Scientist: A tryptophan on one of the target's helices stands out at this site. The target is a polymerase/histidinol phosphatase N-terminal domain-containing protein from Oscillospiraceae: MKAAYDLHIHSSISPCADDDMTPNNIVNMCLLKGLDVIAVTDHNSCANVQAIVNCAKATSLLVIPGMEIETAEEIHVVCLFPDMQRALEMQNIVYSRLPDIRNNEEVFGRQLILDEKDNLICKEKRLLLTAAAMTVNEVFEIVGNKMGGLAIPAHIDRQANSIISSLGVLPEDIDISCVEISGKNIESTVIAKDFRFKDIKRICSSDAHYLWNIHEREYFIELESLTIKAVIKALGTGK

The starting binder is a 69-residue minibinder: QVSESFTNFTKLVVRHAEKPVKYVAPGEDLEMRQVFLRLLQRILEIVNKDPNFDQNTKAKIRSLIRQLQ

Folding the sequences together gives this model.
């Protein structure tokens, strides 16, 4: 089947994201835009994901548990998990490796944890916009090999927080099956020089921080079924 | 018949459509106008099928669609 996707959406817990990126508003916008499958991938956290899953339960929308991890190299990696248990296990690992820096709402914005009715549960007091003490290699090993999830280097065509800009090339010791492109510019100089990109799957997700930035029904993946397992298989190494 | 969450979402979209986003780059105002026009048209299509939907909100959606066209 051909599924319309957006696998990189931030919610109200990401301090740079609009406070109106609530569980209900995200699900309603994704449905209005005709999406079939999404992932909410907040910075270093999946604390709002269960509420979003609950909001989507009686709908046609598949929600994949995820987070956007910032590695020690300051690389952003979109991580998808086979279930909420694995996502929560990874959140505990990531949280244990964040620096002990308190959020400053005046500088970074609020980090709101909401329930499925968009009611405020609490605020995340630790600043999430920091690098975790985890290498990109560790993220791929834990998420991919140990948890059966998928690690996707984010927005490799951008200068900031991309695996290409931080390392210069795709590392050969990491099994990368999929990368994210933020723009339609697939012809970047770095991509053209690295022949390994020819065999790497490419997705285009919004990195939405505002509701209107969530993608329209324009980007598709071929799936065996509308399931988390099928998405991970389609974008993974085919194990 | 639409849910309470969809009604609240609709009112949010209406508020944003009334106040242009300050952070758009030059030239993005046209794109944002077309984004909100498309969203409001889709919302109107949905809420027109619900006889219990708030008539004041529906009237505002129609007014905004006329302004944005």
């Amino acid at each position: 089947m051909k599924a319309a996707y957006d696998l990189h959406i931030h919610s109200s817990i990401s301090p740079c994201a609009d406070d109106d990126m609530t569980p209900n508003n995200i699900v309603n916008m994704c449905l209005l835009k005709g999406l079939d499958v999404i992932a909410v991938t907040d910075h270093n956290s999946c604390a709002n994901v269960q509420a979003i899953v609950n909001c989507a339960k009686a709908t046609s929308l598949l929600v994949i548990p995820g987070m956007e991890i910032e590695t020690a190299e300051e690389i952003h990696v979109v991580c998808l998990f086979p279930d909420m248990q694995r996502a929560l296990e990874m959140q505990n690992i990531v949280y244990s490796r964040l620096p002990d820096i308190r959020n400053n709402e005046e500088v970074f914005g609020r980090q709101l944890i909401l329930d499925e009715k968009d009611n405020l549960i609490c605020k995340e007091k630790r600043l999430l916009l920091t690098a975790a003490a985890m290498t990109v290699n560790e993220v791929f090993e834990i998420v991919g090999n140990k948890m059966g999830g998928l690690a996707i280097p984010a927005h490799i065509d951008r200068q900031a927080n991309s695996i290409i800009s931080s390392l210069g090339v795709l590392p050969e010791d990491i099994d990368i099956s999929c990368v994210e492109i933020s723009g339609k510019n697939i012809e970047s100089t770095v991509i053209a020089k690295d022949f390994r990109f020819k065999d790497i799957k490419r997705i285009c997700s919004s990195d939405a921080h505002y509701l209107w930035n969530i993608h329209e029904r324009e980007y598709f993946i071929e799936l065996e079924s509308l399931t988390i397992k099928a998405v991970i298989k389609a974008l993974g190494t085919g194990k | 018949q639409v849910s309470e969450s969809f009604t609240n979402f609709t009112k949010l979209v209406v508020r944003h459509a009334e106040k242009p986003v300050k952070y758009v780059a030059p030239g993005e105002d046209l794109e944002m106008r077309q984004v909100f026009l498309r969203l409001l048209q889709r919302i109107l299509e949905i809420v027109n099928k619900d006889p219990n939907f708030d008539q004041n909100t529906k009237a505002k959606i129609r007014s905004l669609i006329r302004q944005l066209q």

How do they meet?

Colleague: The binder's first two helices lie against that tryptophan, Trp212, and a helical stretch of the target bearing Asn24, Asn25, Asn28, Met29 and Leu32. All structures and outcomes here are computed predictions, untested at the bench. Each mutant is compared with the template, the best design so far.

Scientist: In binder helix 2, Val35 grazes target Trp212 and Ile43 rests on target Leu32. Would I regret ordering Val35Ile with Ile43Glu?

Colleague: Probably; predicted binding gets much worse. Both keep their partners, but a carboxylate against leucine is a plausible cost.

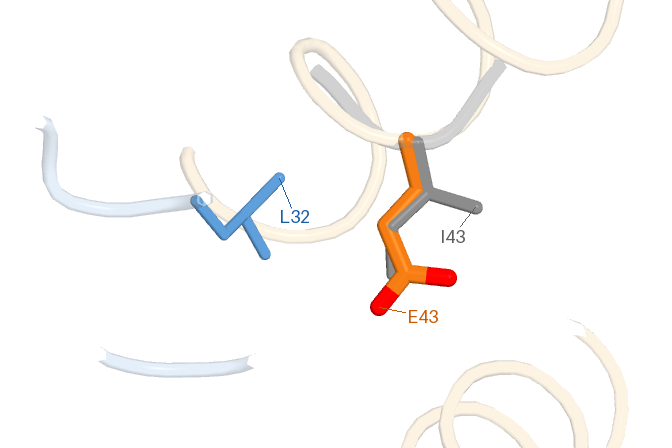
Ile43Glu beside target Leu32, with the old side chain gray, the new one orange and target residues blue. The close-ups each come from a single predicted structure, whose polar contacts are dashed; the discussion ignores those that don't recur across predictions.

Scientist: Binder Met32, also in helix 2, lies against Trp212. Is Met32Leu with Val35Ile an improvement or a regression?

Colleague: Neither; it is predicted to perform on par. Leucine preserves the hydrophobic contact and isoleucine still only brushes the ring. That points toward Ile43Glu as the earlier problem.

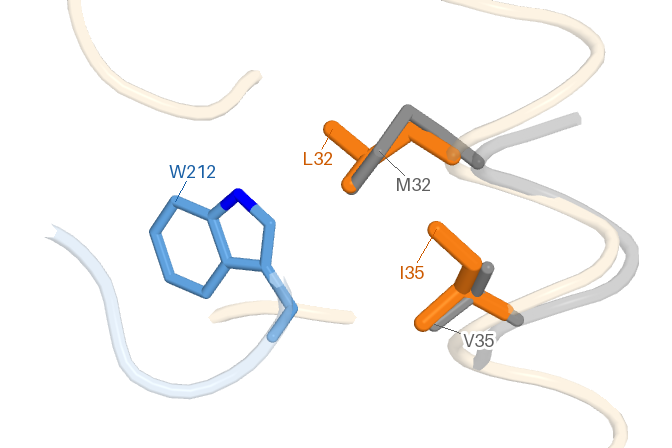
Met32Leu and Val35Ile beside target Trp212.

Scientist: Binder Val24, in a loop, and Thr57, in helix 3, have no lasting target contact. What affinity change is expected for Val24Thr with Thr57Ile?

Colleague: None to speak of. Neither replacement engages the target, and the template stays.

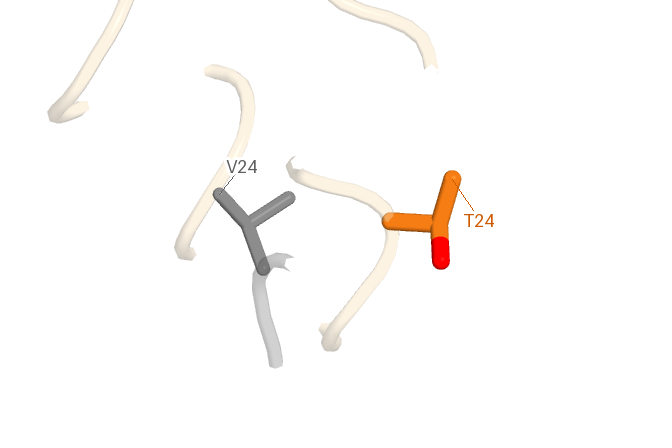
Val24Thr, with the old binder overlaid on the new pose and no target residue close enough to draw.

Scientist: Binder Phe6, in helix 1, skims target Asn28, while Leu39, in helix 2, presses on target Met29 and Leu32. Would you keep or drop Phe6Leu with Leu39Met?

Colleague: Drop it; predicted binding suffers badly. Both retain their contacts, and binder Ser5 even gains a hydrogen bond to target Asn24, so the contacts don't explain the loss.

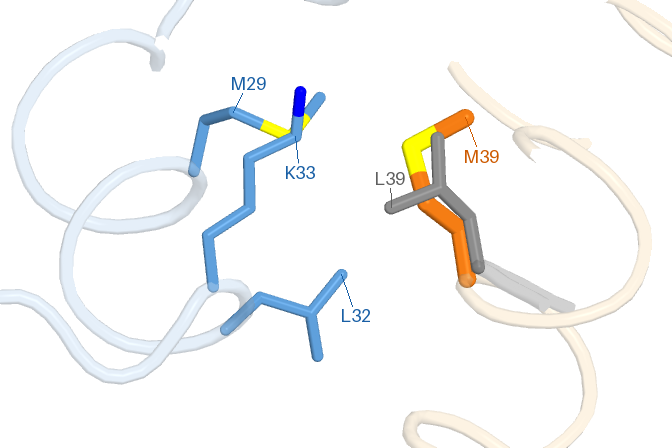
Leu39Met near target Met29, Leu32 and Lys33.

Scientist: Take Leu39 again, plus Asn48, which makes no steady contact from helix 2. Does Leu39Asp with Asn48Asp reduce affinity?

Colleague: No, predicted affinity increases, and this becomes the template. Asp39 still touches Met29 and Leu32 and adds a salt bridge to target Lys33, while binder Val35 settles onto Trp212. Asp48 contacts nothing. The bridge may outweigh two new like-charge approaches, Asp39 to target Glu216 and binder Arg42 to Lys33, though neither mutation is tested alone.

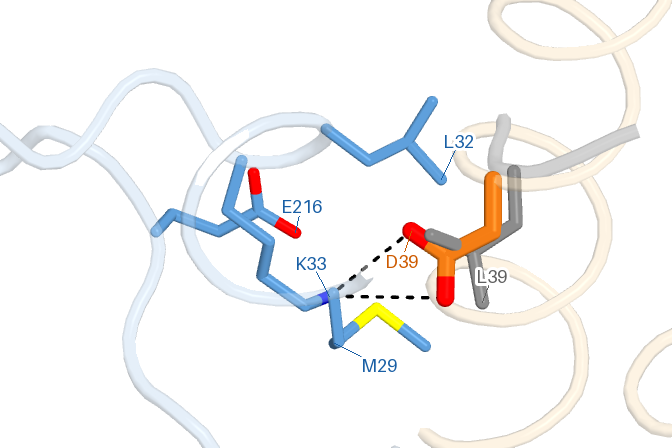
Leu39Asp among target Met29, Leu32, Lys33 and Glu216.

Scientist: Binder Phe9, in helix 1, spans target Asn25, Asn28, Met29 and Leu32. Glu31, in helix 2, just reaches target Lys184. Would I regret Phe9Asn with Glu31Asp?

Colleague: Probably; the prediction is far worse, with no reliable placement of the binder. Losing the broad aromatic ring seems likelier to matter than shortening a peripheral acid.

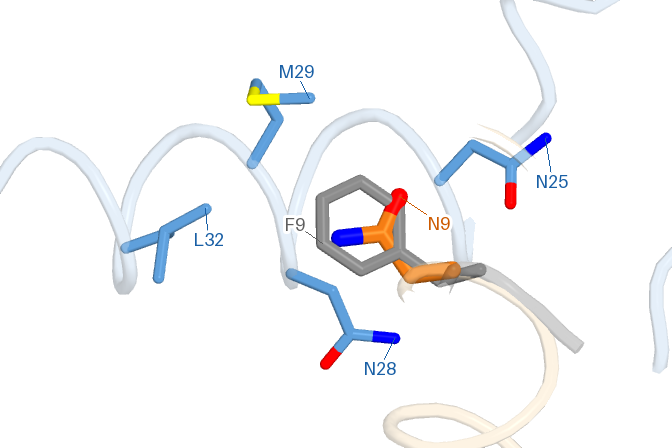
Phe9Asn with target Asn25, Asn28, Met29 and Leu32.

Scientist: In helix 1, Phe6 lightly touches Asn28 and Lys22 has no steady partner. Is Phe6Leu with Lys22Arg a step forward or back?

Colleague: A step back, as modelled. Leu6 still grazes Asn28 and Arg22 finds no partner, leaving the cause unclear. Both mutants containing Phe6Leu lose ground, which casts suspicion on it.

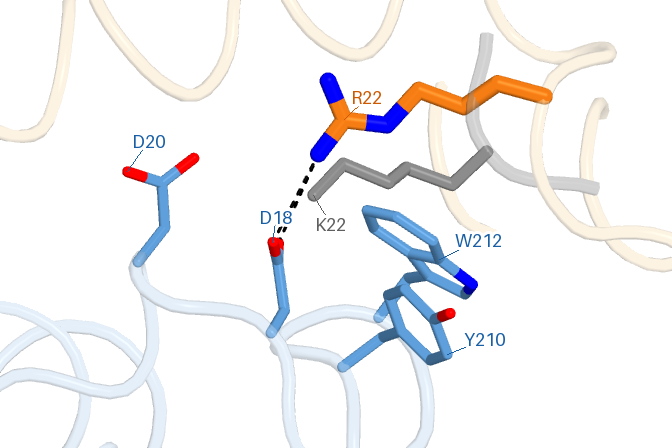
Lys22Arg with target Asp18, Asp20, Tyr210 and Trp212.

Scientist: Binder Pro20, in helix 1, has no stable target contact, and Phe36, in helix 2, leans on Trp212. What is the expected affinity change for Pro20Phe with Phe36Leu?

Colleague: An increase, so both mutations join the template. Yet neither new residue holds a target contact, and binder His16 loses its hydrogen bond to target Asp20. Replacing proline might steady the helix, but the contacts offer no explanation.

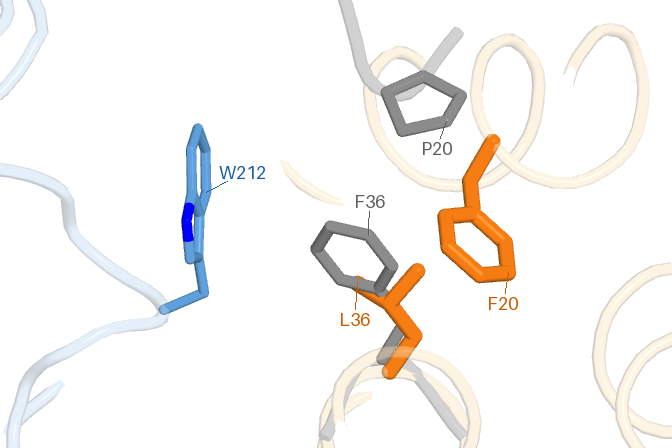
Phe36Leu and Pro20Phe with target Trp212.

Scientist: Binder Glu45 and Lys49, in helix 2, don't engage the target. Keep or drop Glu45Ala with Lys49Ala?

Colleague: Either way; predicted binding barely shifts, so the template stands. The alanines also touch nothing on the target, although Val35 loses its packing on Trp212.

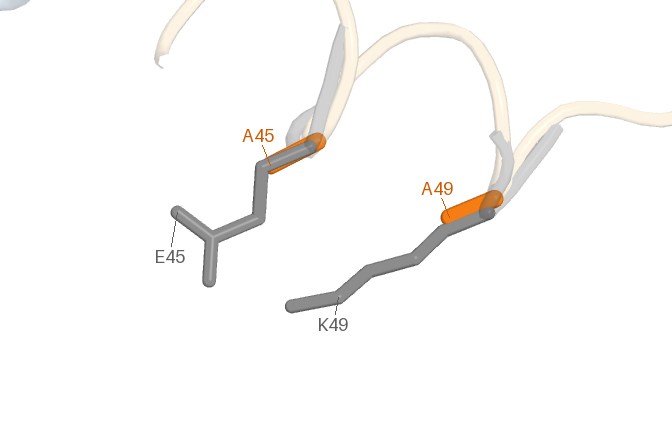
Glu45Ala and Lys49Ala, with no target residue near enough to draw.

Scientist: Phe9 covers the patch from Asn25 to Leu32. Arg42, in helix 2, rests on Leu32 near Lys33 and forms a salt bridge with Glu216. Does Phe9Met with Arg42Tyr lower affinity?

Colleague: Yes, computed affinity falls sharply. Met9 reaches only Asn28 and Met29, and Tyr42 keeps Leu32 but loses the bridge. Asp39 also slips off Met29 and Leu32. Binder Phe6 gains Leu32 and Glu31 pairs with Lys184, apparently without compensating.

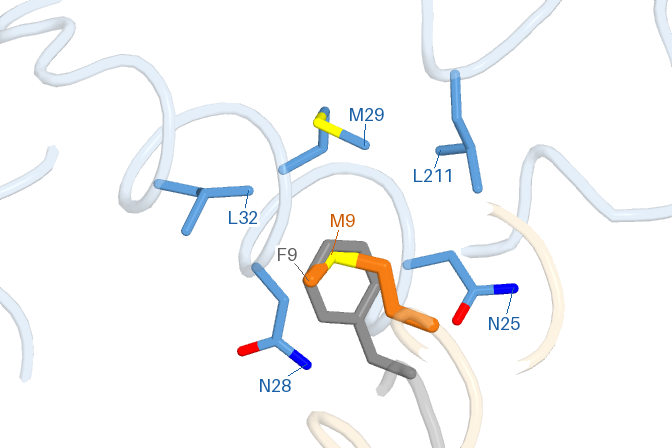
Phe9Met with target Asn25, Asn28, Met29, Leu32 and Leu211.

Scientist: His16, in helix 1, and the binder's Met32 both contact Trp212. Would I regret His16Leu with Met32Trp?

Colleague: Probably; modelled binding gets worse. Both replacements still meet Trp212, so the contacts reveal little. A bulky indole may fit poorly where leucine is tolerated, or histidine may suit that ring better than leucine does.

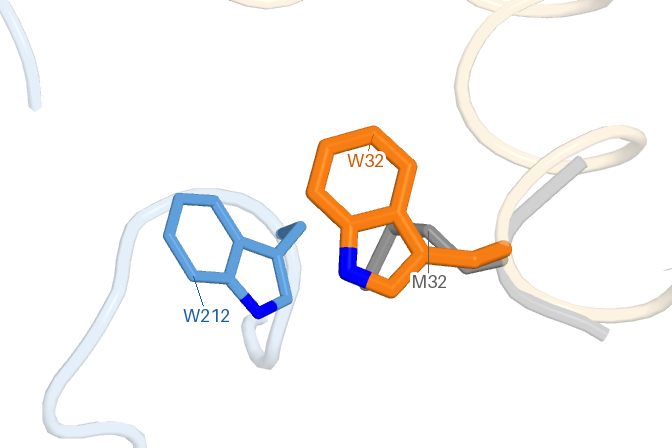
Met32Trp beside target Trp212.

Scientist: Phe9 and Ile43 share target Leu32, with Phe9 also covering Asn25, Asn28 and Met29. Is Phe9Ser with Ile43Tyr an improvement or a regression?

Colleague: A large predicted regression, with no trustworthy bound arrangement. As with asparagine, a small polar residue presumably cannot replace the ring, though Tyr43 could contribute too.

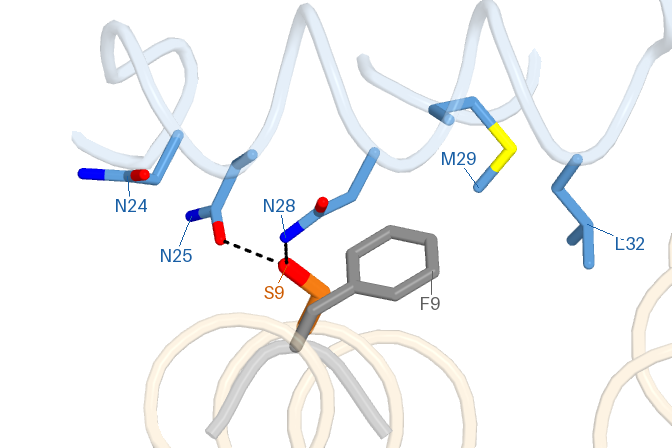
Phe9Ser with target Asn24, Asn25, Asn28, Met29 and Leu32.

Scientist: In helix 1, Ser5 touches target Asn24 and Leu12 touches target Asp20. How is affinity expected to change for Ser5His with Leu12Arg?

Colleague: Hardly at all, so the template remains. His5 keeps Asn24 and adds target Lys117. Arg12 bridges to target Asp18 and Asp20 and touches Trp212. Binder Arg15 also pairs with Asp20, Phe6 packs against Asn28, and Phe9 reaches target Leu211. Perhaps stripping water from those charges cancels the benefit.

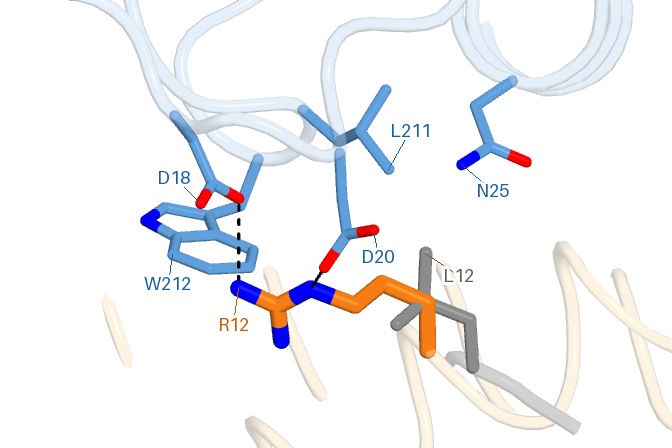
Leu12Arg with target Asp18, Asp20, Asn25, Leu211 and Trp212.

Scientist: Leu12 sits against Asp20, and Arg42 lies on Leu32 while pairing with Glu216. Would you keep Leu12His with Arg42Gln?

Colleague: Drop it; predicted binding suffers. His12 only brushes Asp20 and Asn25, and Gln42 retains Leu32 without the salt bridge. Ser5 trades packing on Asn24 for a hydrogen bond, and Glu31 pairs with Lys184. The lost Glu216 bridge is a plausible cause, as with tyrosine, but isn't isolated.

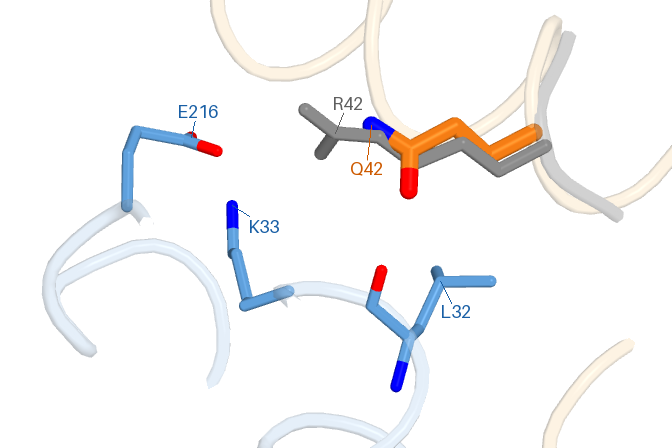
Arg42Gln near target Leu32, Lys33 and Glu216.

Scientist: Ser5 meets Asn24, and Phe9 lies across the adjoining patch. Does Ser5Asp with Phe9Met reduce affinity?

Colleague: Yes, it seems to in the model. Asp5 keeps Asn24 but approaches target Asp118, a like charge. Met9 again misses Asn25 and Leu32, and Asp39 again loses its packing while Phe6 gains Leu32. That recurrence suggests methionine cannot fill the ring's place.

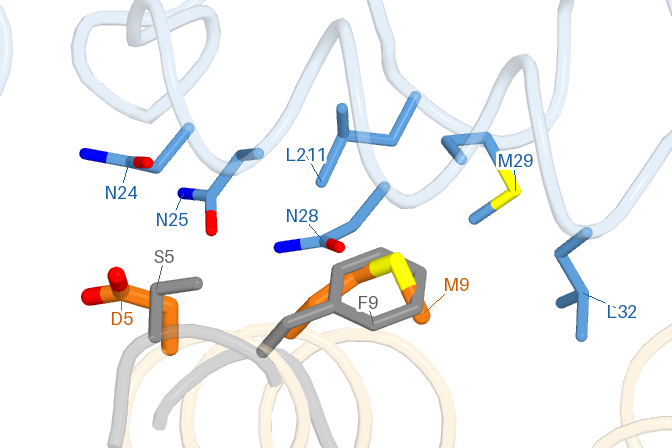
Phe9Met and Ser5Asp with target Asn24, Asn25, Asn28, Met29, Leu32 and Leu211.

Scientist: Which design comes out best overall?

Colleague: The template carrying Pro20Phe, Phe36Leu, Leu39Asp and Asn48Asp, predicted to bind far better than the start, with a confidently modelled interface: QVSESFTNFTKLVVRHAEKFVKYVAPGEDLEMRQVLLRDLQRILEIVDKDPNFDQNTKAKIRSLIRQLQ

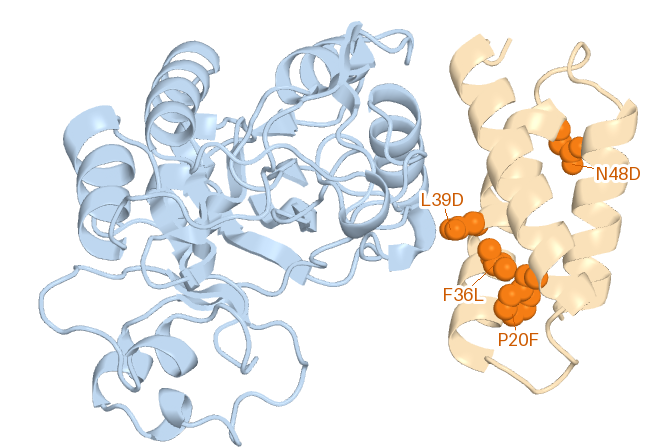
The final complex, with the target pale blue, the binder pale orange and side chains that differ from the start as orange spheres.

Scientist: So what does this target want from a binder?

Colleague: The predictions favor Phe9 across the target's Asn25, Asn28, Met29 and Leu32, with hydrophobic Ile43 also against Leu32. They favor complementary charges nearby: Asp39 for Lys33 and Arg42 for Glu216. Around Trp212, they favor His16 and moderate hydrophobic side chains at binder positions 32 and 35, while position 36 needs no aromatic ring. Ser5 and Leu12 tolerate histidine and arginine together, without gain.

Since mutations come in pairs, individual blame is tentative. Still, the predictions argue against replacing Phe9, shrinking Phe6, neutralizing Arg42, or placing an acid at 5 or 43, methionine at 39 or tryptophan at 32.